# Reading a nanobody interface, one trial at a time

The target is D-fructose-6-phosphate amidotransferase from Alphaproteobacteria, possibly a single domain of it.

Target sequence: MVALRETFSLPTFRPWRRKQRNGPRSEHRRENVAAYIVVDSAVHDLESFKAYSERVGAVLEAHGGKPIAVAEPEHLEGQWFPSRVVILEFPDEEAARGWYNSSEYQEIIPLRQRAAEDGLVLVRGL

Starting nanobody, numbered sequentially along the chain: QVQLVESGGGLVQPGGSLRLSCAASGSTLRVIRSGWYRQAPGKQRELVAHIKDDDNIYYADSVKGRFTISRDNAKNTVYLQMNSLKPEDTAVYYCNERYSAPGPGFGGGGVIVVSWGQGTQVTVSS

Modelled complex:
Amino acid sequence: MVALRETFSLPTFRPWRRKQRNGPRSEHRRENVAAYIVVDSAVHDLESFKAYSERVGAVLEAHGGKPIAVAEPEHLEGQWFPSRVVILEFPDEEAARGWYNSSEYQEIIPLRQRAAEDGLVLVRGL
Amino acid sequence: QVQLVESGGGLVQPGGSLRLSCAASGSTLRVIRSGWYRQAPGKQRELVAHIKDDDNIYYADSVKGRFTISRDNAKNTVYLQMNSLKPEDTAVYYCNERYSAPGPGFGGGGVIVVSWGQGTQVTVSS
């Protein structure tokens, strides 16, 4: 790829065709694309969940992850009624997978799963 | 240790009515949402209605106009008045409550705790 980007006038809106390119600096792709872990978590055993919660923050931080949203979501439409949604941002997919698959995290997953009905998905950013 | 006990189910003819009750005991946590779900044989559990602590109410389209959810906070009881029952309403009905609890959540925002009842059968058949 490609074509050189436009001048400095406005950062929006250029038409775009085909793909561009490669070469020296085009790598803003992998290195700059955040990844997200989206969690729906409904705790049914608060005491057991506490054990997980006391350990997960340090493991998350060690892999570059940080929470960017934590809330009971507002229902807008459809049949999806999550209880509490957590969005964790990581620098890239490799960091997110590294966290999830790390021995430190895998050691505490049973604490979470025993205490909560939850699901996790990994989503690559744009 | 919240316990939710449903009652009021039974066998009725099409067009009939039932009133389900869900009595809660054993919790001092603030209830933020109470609701009714149902599960027919071979199908996934679906939300029927819920009522939030701000009195916002949701009904599934399939029951709107026929079912009414209400809550009596003094009795810790949630009701589902079901009128104009149809065979398609046949299911096990489950009470569900969600509570706000202080706890070790990300950002110190606390935890959403969920409890389910054991279910009560509603059968609509001639």
């Amino acid at each position: 790829m490609v074509a050189l980007r436009e001048t400095f006038s406005l950062p929006t809106f250029r038409p775009w065709r085909r793909k561009q390119r490669n070469g020296p600096r085009s790598e803003h792709r992998r290195e700059n694309v955040a990844a997200y872990i989206v969690v729906d978590s409904a705790v049914h055993d608060l005491e057991s969940f506490k054990a997980y919660s006391e350990r997960v923050g340090a493991v998350l931080e060690a892999h570059g992850g940080k929470p960017i949203a934590v809330a009971e979501p507002e229902h807008l439409e459809g049949q999806w009624f999550p209880s509490r949604v957590v969005i964790l941002e990581f620098p890239d997919e490799e960091a997110a997978r590294g966290w999830y698959n790390s021995s430190e995290y895998q050691e505490i997953i049973p604490l979470r799963q025993r205490a909560a009905e939850d699901g996790l998905v990994l989503v690559r950013g744009l | 240790q919240v316990q939710l006990v449903e009652s009021g189910g039974g066998l009725v003819q099409p067009g009939g009515s039932l009133r389900l009750s869900c009595a809660a005991s054993g919790s001092t946590l603030r209830v933020i949402r109470s609701g009714w779900y149902r599960q027919a044989p071979g199908k996934q559990r679906e939300l029927v209605a819920h009522i939030k602590d701000d009195d916002n109410i949701y009904y599934a389209d399939s029951v709107k106009g026929r079912f009414t959810i209400s809550r009596d906070n003094a009795k810790n009881t949630v009701y589902l008045q079901m009128n104009s029952l149809k065979p398609e309403d046949t299911a096990v009905y489950y009470c569900n409550e969600r509570y706000s609890a202080p706890g070790p959540g990300f950002g110190g925002g606390g935890v959403i705790v969920v409890s389910w009842g054991q279910g009560t059968q509603v059968t609509v058949s001639s």

Every structure and outcome here comes from computation, not from an assay.

## Trial 1: Asp55Gly, Phe106Tyr, Gly110Tyr

In the binder's CDR3, Phe106 lies against target Val56, Leu60, Pro67, Val86 and Leu88, while Gly110 grazes target Arg84. Asp55, in CDR2, has no steady contact. The variant's predicted affinity comes out about even, so the starting sequence remains the working design.

Tyr106 hydrogen-bonds to target Tyr52 but leaves Leu60 and Pro67, and Tyr110 only skims the surface. Gains and losses may cancel.

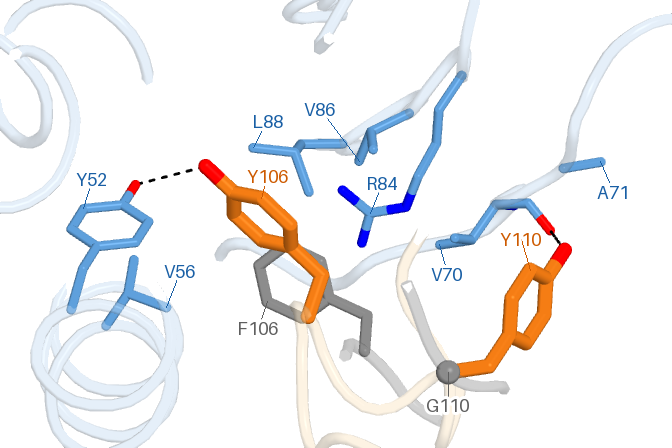
Phe106Tyr and Gly110Tyr near target Tyr52, Val56, Val70 and Arg84, with old side chains gray, new ones orange and target residues blue. Only one of the repeated predictions is pictured each time, with dashes for its possible hydrogen bonds; a bond that most other predictions lack is treated as absent in the text.

## Trial 2: Val111Ile, Val114Lys

In CDR3, Val111 rests on target Leu46 and Phe49. Val114 touches target Ala42 and pairs its backbone with Val43. All told, the variant is predicted to bind more weakly and is set aside.

No reliable pose emerges. Extra bulk at 111 or a charge at 114 could disturb this nonpolar stretch, but there are no contacts to check.

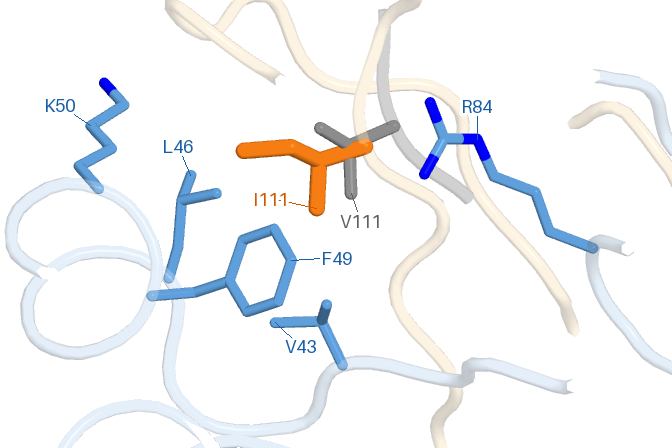
Val111Ile beside target Val43, Leu46 and Phe49.

## Trial 3: Thr28Asn, Gly103Leu, Gly107Leu

Neither Thr28 in CDR1 nor the two CDR3 glycines touch the target steadily. As modeled, these replacements greatly enhance binding, and all three enter the working design.

In a shifted pose, Leu103 covers target Leu46, Phe49, Lys50 and Ser53, while binder Pro104 lets go. Leu107 meets target Pro67 and hydrogen-bonds through its backbone to Arg84. Asn28 makes no steady contact, so the leucines probably supply the gain by burying nonpolar surface that glycine cannot cover.

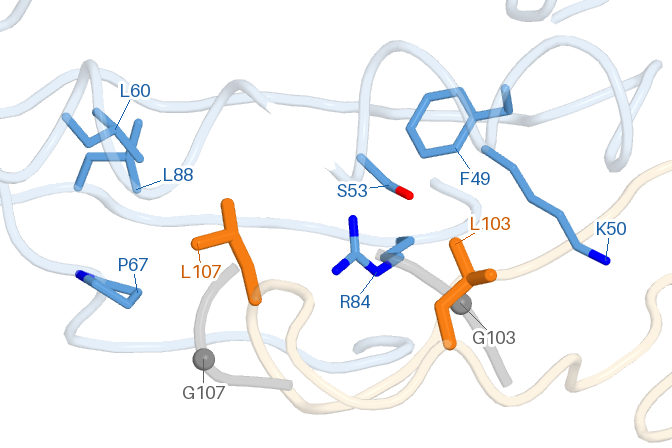
Gly103Leu and Gly107Leu near target Phe49, Lys50, Pro67 and Arg84, with the old binder laid onto the new pose.

## Trial 4: Arg33Glu, Tyr58Arg, Gly110Met

Arg33, in CDR1, brushes target Glu72 and Phe81. Tyr58, in CDR2, leans on that same Phe81, and the Gly110 backbone hydrogen-bonds to target Arg84. The predicted result is a setback, and the working design stands.

The pose moves, and no new residue finds a steady partner. Binder Leu47 and Arg98 also lose their hold around target Phe81. Placing a negative charge near target Glu72 and removing an aromatic neighbor of Phe81 could both contribute.

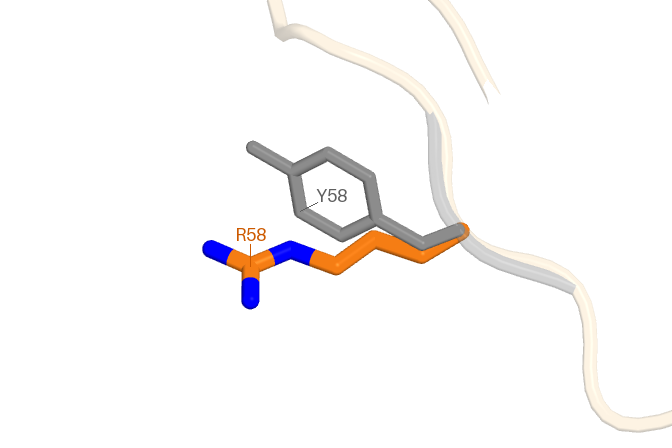
Tyr58Arg, with the old binder laid onto the new pose and no target residue close enough to draw.

## Trial 5: Arg98His, Leu107Thr, Gly110Glu

Arg98, at the base of CDR3, forms salt bridges with target Glu6 and Glu72, hydrogen-bonds to the backbone of Phe81 and Pro82, and touches Ser83. Leu107 touches target Pro67, and both it and Gly110 bond to Arg84. For predicted binding, the combination is detrimental and is dropped.

In the altered pose, His98 reaches target Glu72 and Ser83 but misses the backbone. Thr107 moves to target Val70, Glu110 has no steady partner, and both lose their bonds to Arg84. Histidine probably lacks the reach and charge this site favors.

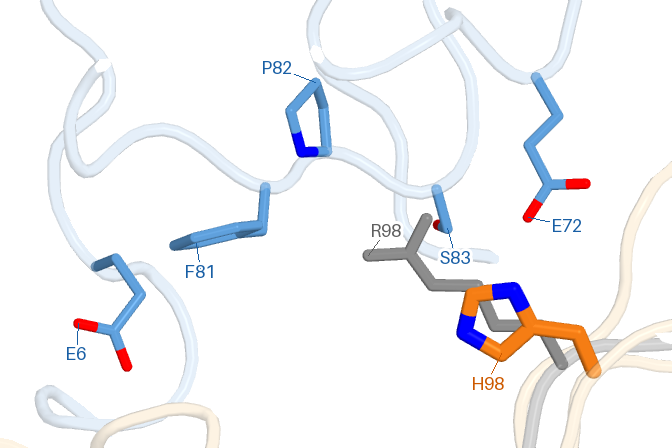
Arg98His among target Glu6, Glu72, Phe81, Pro82 and Ser83.

## Trial 6: Ile32Arg, Phe106Tyr

Ile32, in CDR1, only grazes target Glu72. Phe106 now lies along the target helix at Phe49, Tyr52, Ser53 and Val56. This variant is predicted to be a better binder and becomes the working design.

The pose shifts, and Arg32 forms a salt bridge with target Glu72 as binder Arg98 gives up its own. Tyr106 slides to target Gly57, Leu60, Glu61 and Pro67. Since Tyr106 also appeared in the neutral trial 1, the new charge pairing is the more tempting explanation, though it is not tested alone.

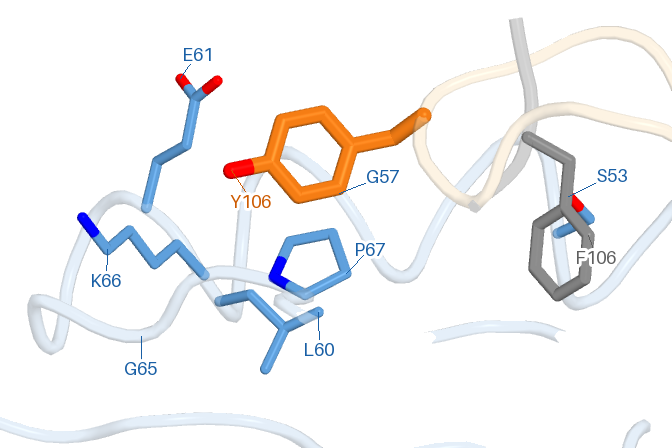
Phe106Tyr beside target Gly57, Leu60, Glu61 and Pro67.

## Trial 7: Asn56Thr, Leu107Ile, Gly110Tyr

Binder Asn56, in CDR2, has no steady contact. Leu107 touches target Val56 and Pro67, and Gly110 offers just its backbone bond to target Arg84. The variant's computed affinity comes out ahead, and all three replacements carry forward.

Tyr110 keeps that bond, lies against target Val70 and Arg84, and hydrogen-bonds to the Glu72 backbone. Ile107 touches Pro67 and also bonds to Arg84, while Thr56 stays uninvolved. The pose readjusts: binder Arg33 meets target Phe81, Leu47 bonds to Gln79, and His50 bonds to His75. Tyr110 only skimmed the target in trial 1, so its value seems to depend on the surrounding loop and pose.

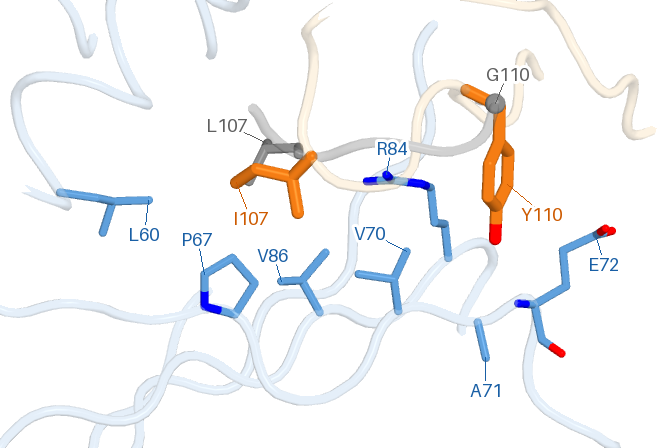
Leu107Ile and Gly110Tyr near target Pro67, Val70, Glu72 and Arg84.

## Trial 8: His50Thr, Arg98Trp, Ile107Gly

His50, in CDR2, bonds to target His75 and touches Phe81. Arg98 holds the backbone of target Phe81 and Pro82, and Ile107 engages Pro67 and Arg84. Taken together, the replacements are expected to weaken binding and are not kept.

Thr50 loses steady contact, and Gly107 merely brushes target Val70. Trp98 covers target Glu72, Pro82 and Ser83 without the backbone bonds, suggesting that bulk is a poor substitute for arginine's hydrogen-bond donors.

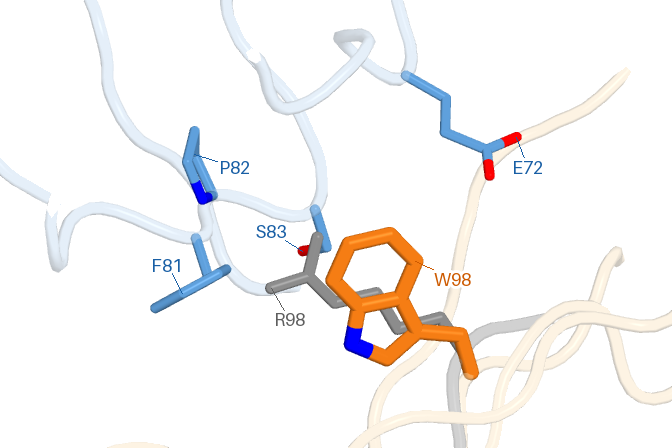
Arg98Trp beside target Glu72, Phe81, Pro82 and Ser83.

## Trial 9: Tyr58Phe, Tyr106Gly, Ile112Leu

Tyr58 touches target His75 and bonds to the Gly78 backbone. Tyr106 now spans target Phe49, Ser53, Val56 and Arg84. Ile112 pairs its backbone with target Val43 and touches Glu72, Ser83 and Arg84. In the model, this set severely impairs binding, so the working design is unchanged.

Leu112 preserves its predecessor's contacts. Phe58 touches target His75 and Phe81 but has no hydroxyl for Gly78, and Gly106 loses all steady contact. Stripping the large ring from 106 is plausibly the main cost.

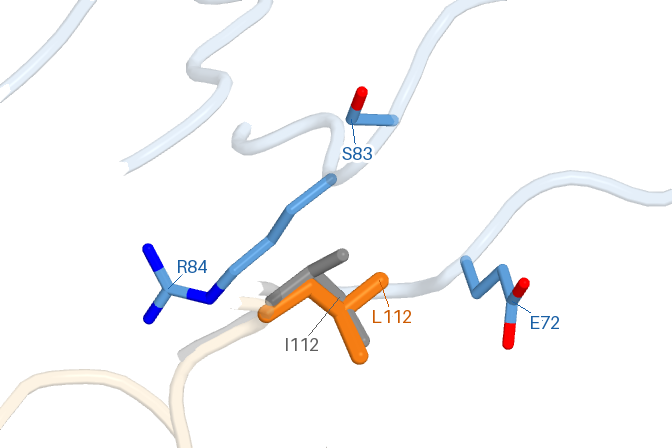
Ile112Leu beside target Glu72, Ser83 and Arg84.

## Trial 10: Val111Pro, Ile112Gln

Val111 sits against target Val43 and Phe49, and its neighbor Ile112 pairs with the Val43 backbone. The prediction is a large setback, and the pair is discarded.

Gln112 retains the pairing and adds a hydrogen bond to target Glu72. Pro111 leaves Phe49 and makes only glancing contacts, while binder Arg32, Arg33 and Leu47 lose interactions too. Proline's constrained backbone may distort this strand-like segment, and an added hydrogen bond evidently does not compensate.

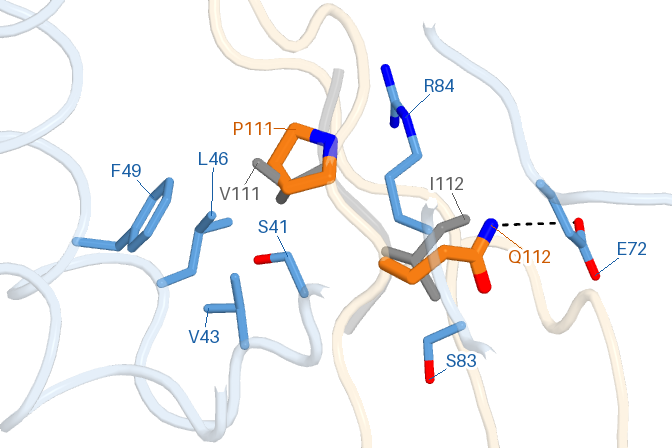
Val111Pro and Ile112Gln near target Val43, Phe49, Glu72 and Arg84.

## Trial 11: His50Arg, Tyr110Lys

His50 engages target His75 and Phe81, while Tyr110 bridges Val70, Glu72 and Arg84. For modeled binding, these replacements are strongly detrimental, and neither is retained.

The binder shifts, leaving Arg50 without a steady partner and Lys110 just grazing target Arg84. Each swaps a fitted ring for a flexible, charged chain, and Arg84 may also repel the lysine.

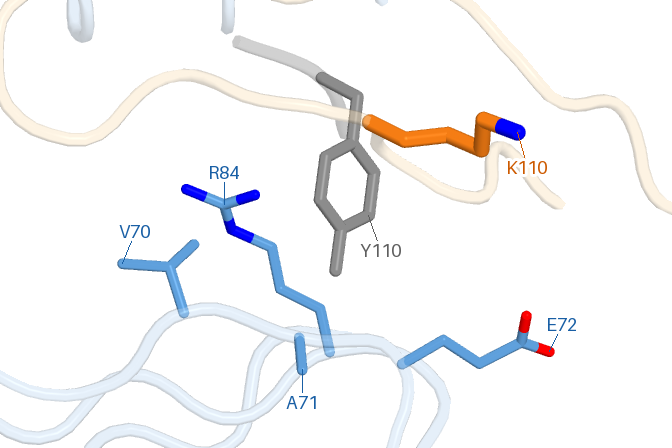
Tyr110Lys near target Val70, Ala71, Glu72 and Arg84.

## Trial 12: Tyr58Gly, Leu103Pro, Val114Thr

Tyr58 contacts target His75 and Gly78, Leu103 lies on Phe49, Lys50 and Ser53, and Val114 meets Ala42 and Val43. The variant is predicted to be a far worse binder, and the working design stays.

The model cannot place it with confidence. Three separate contact regions change at once, so even the modest Val114Thr cannot be judged individually.

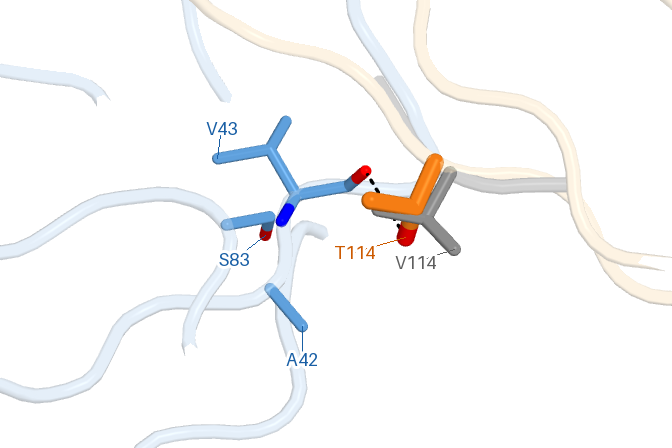
Val114Thr beside target Ala42, Val43 and Ser83.

## Trial 13: Arg32Pro, Tyr106Leu, Gly108Thr

Arg32 forms the salt bridge with target Glu72, Tyr106 stretches from the target helix to Arg84, and Gly108 lightly touches Val70 and Arg84. Predicted affinity falls behind that of the working design, which is kept.

Pro32 loses contact, although binder Arg33 takes over the salt bridge. Leu106 reaches only target Phe49 and Ser53. Thr108 settles on target Val70, but binder Ile107 loses its bond to Arg84. Reduced coverage at 106 and a less flexible loop may both matter.

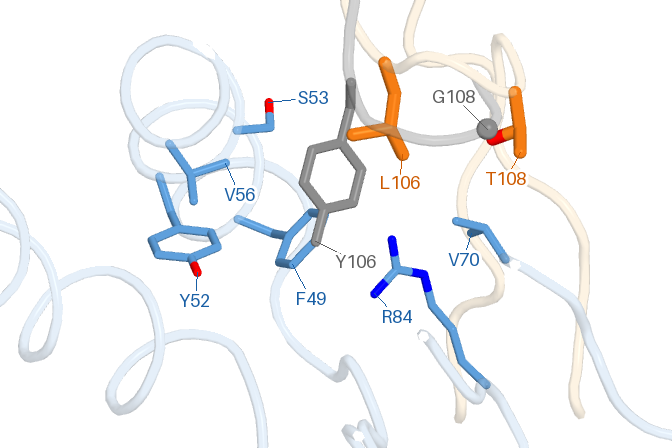
Tyr106Leu and Gly108Thr near target Phe49, Ser53, Val70 and Arg84.

## Trial 14: Gly108Trp, Val111Arg

Gly108 passes close to target Val70 and Arg84, and Val111 nestles against Val43 and Phe49. Overall, the variant is expected to bind much more weakly and is rejected.

No dependable pose is found. Crowding at 108 or a charge in the nonpolar site at 111 are reasonable guesses, without contacts to confirm either.

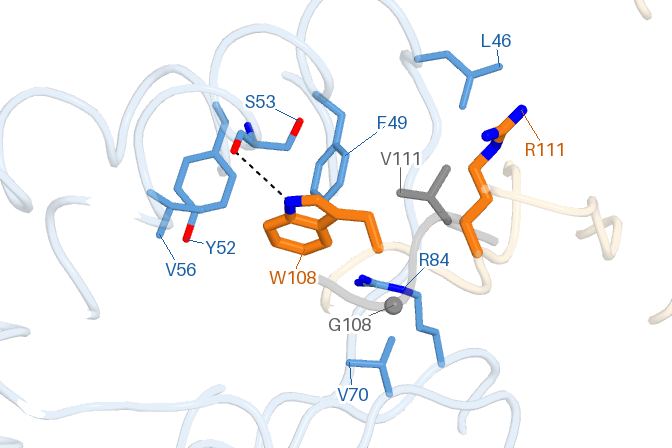
Gly108Trp and Val111Arg near target Leu46, Phe49, Val70 and Arg84.

## Trial 15: Tyr58Asn, Gly108Tyr, Val113Ile

Tyr58 holds target His75 and Gly78, Gly108 skims Val70 and Arg84, and Val113 rests on Val43. As modeled, the replacements impair binding and do not carry forward.

Tyr108 finds a broad nonpolar patch at target Pro67, Val70, Val86 and Leu88. However, Asn58 touches only target Phe81, Ile113 makes only light contact, and binder Leu47 and His50 lose their hydrogen bonds. Those losses seem to outweigh the newly covered surface.

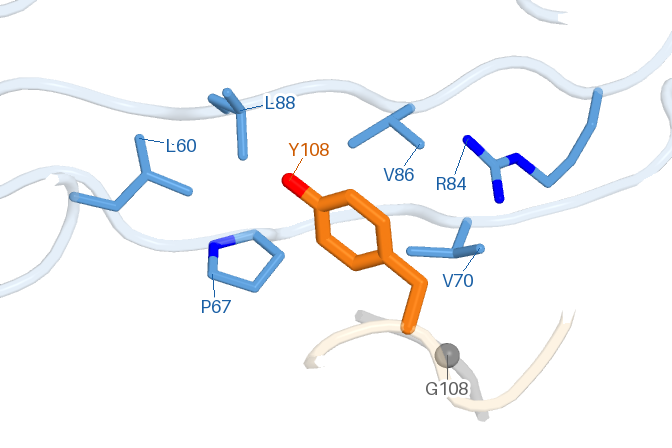
Gly108Tyr beside target Pro67, Val70, Val86 and Leu88.

## Trial 16: Arg33Val, Arg98Ile

Both binder arginines touch target Phe81, and Arg98 also bonds to the backbone there and at Pro82. The computed outcome is a major setback, so both arginines stay.

Val33 has no steady contact, and Ile98 scarcely reaches target Ser83. The bonds from binder Leu47 and His50 vanish as well. Short nonpolar side chains apparently can neither span this gap nor satisfy the target's backbone carbonyls.

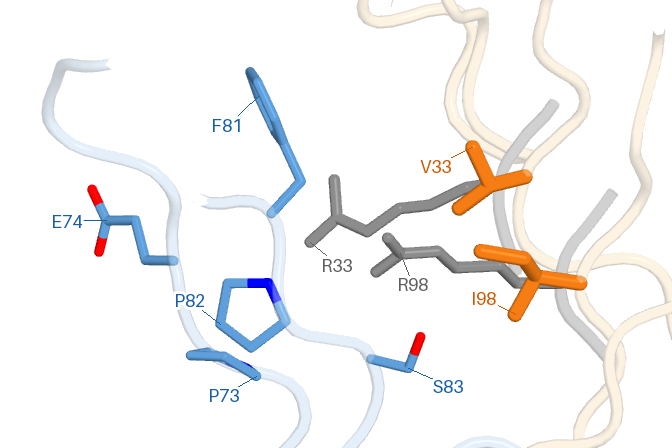
Arg33Val and Arg98Ile near target Phe81, Pro82 and Ser83.

## Trial 17: Arg32Val, Arg98Lys, Tyr110Asp

Arg32 pairs with target Glu72, Arg98 grips the backbone of Phe81 and Pro82, and Tyr110 covers Val70 and Arg84. For predicted binding, this set is highly detrimental and is not adopted.

In a shifted pose, Val32 only grazes target Glu72, and Asp110 keeps just the backbone bond to Arg84. Lys98 reaches target Glu6 and Ser83 but misses the Phe81 and Pro82 backbone, suggesting that positive charge alone does not reproduce arginine's geometry.

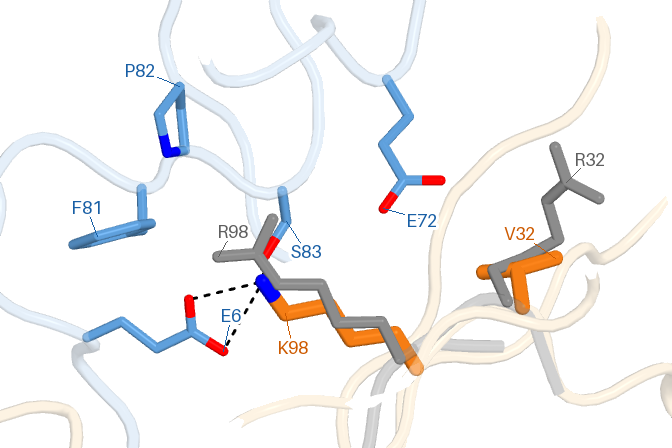
Arg32Val and Arg98Lys near target Glu6, Glu72, Phe81 and Ser83.

## What this target wants from a binder

The best design comes from trial 7 and carries Thr28Asn, Ile32Arg, Asn56Thr, Gly103Leu, Phe106Tyr, Gly107Ile and Gly110Tyr. It is predicted to bind far better than the start, with a confidently modeled interface.

Final sequence: QVQLVESGGGLVQPGGSLRLSCAASGSNLRVRRSGWYRQAPGKQRELVAHIKDDDTIYYADSVKGRFTISRDNAKNTVYLQMNSLKPEDTAVYYCNERYSAPLPGYIGGYVIVVSWGQGTQVTVSS

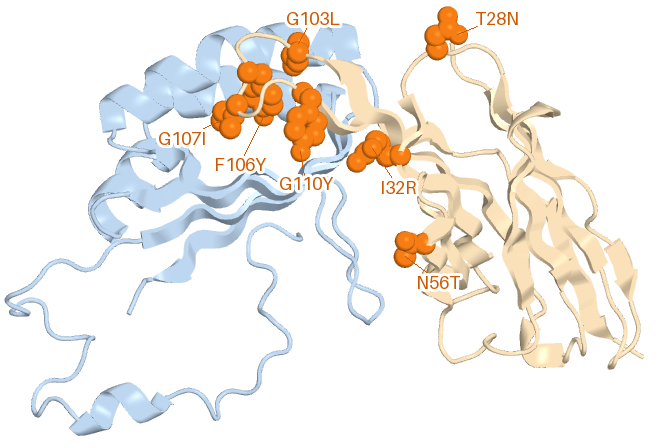
The final complex, with the target pale blue, the binder pale orange and side chains that differ from the start as orange spheres.

The predictions favor a CDR3 that covers the target's nonpolar surface. Leucine at binder position 103 and an aromatic ring at 106 suit the target helix around Phe49 and Ser53. Isoleucine or leucine at 107 meets target Pro67, and tyrosine at 110 can combine packing against Val70 and Arg84 with a bond to the Glu72 backbone. Binder positions 111 to 114 favor Val, Ile, Val and Val, with 112 and 114 pairing their backbones with target Val43.

The target's loop from Glu72 to Ser83 calls for more polar partners. The predictions favor binder Arg32 for target Glu72, Arg33 against Phe81, and Arg98 for the Phe81 and Pro82 backbone. Binder His50 and Tyr58 supply rings that can hydrogen-bond around target His75 and Gly78, supported by the backbone of framework Leu47 at target Gln79. Binder positions 28 and 56 make no steady contact.

The predictions disfavor replacing Arg98, shrinking the rings at 58 or 106, enlarging Gly108, putting charges at 110, 111 or 114, and introducing proline at contact positions. Because every trial combines replacements, these preferences are inferences, best supported where different variants at one position agree.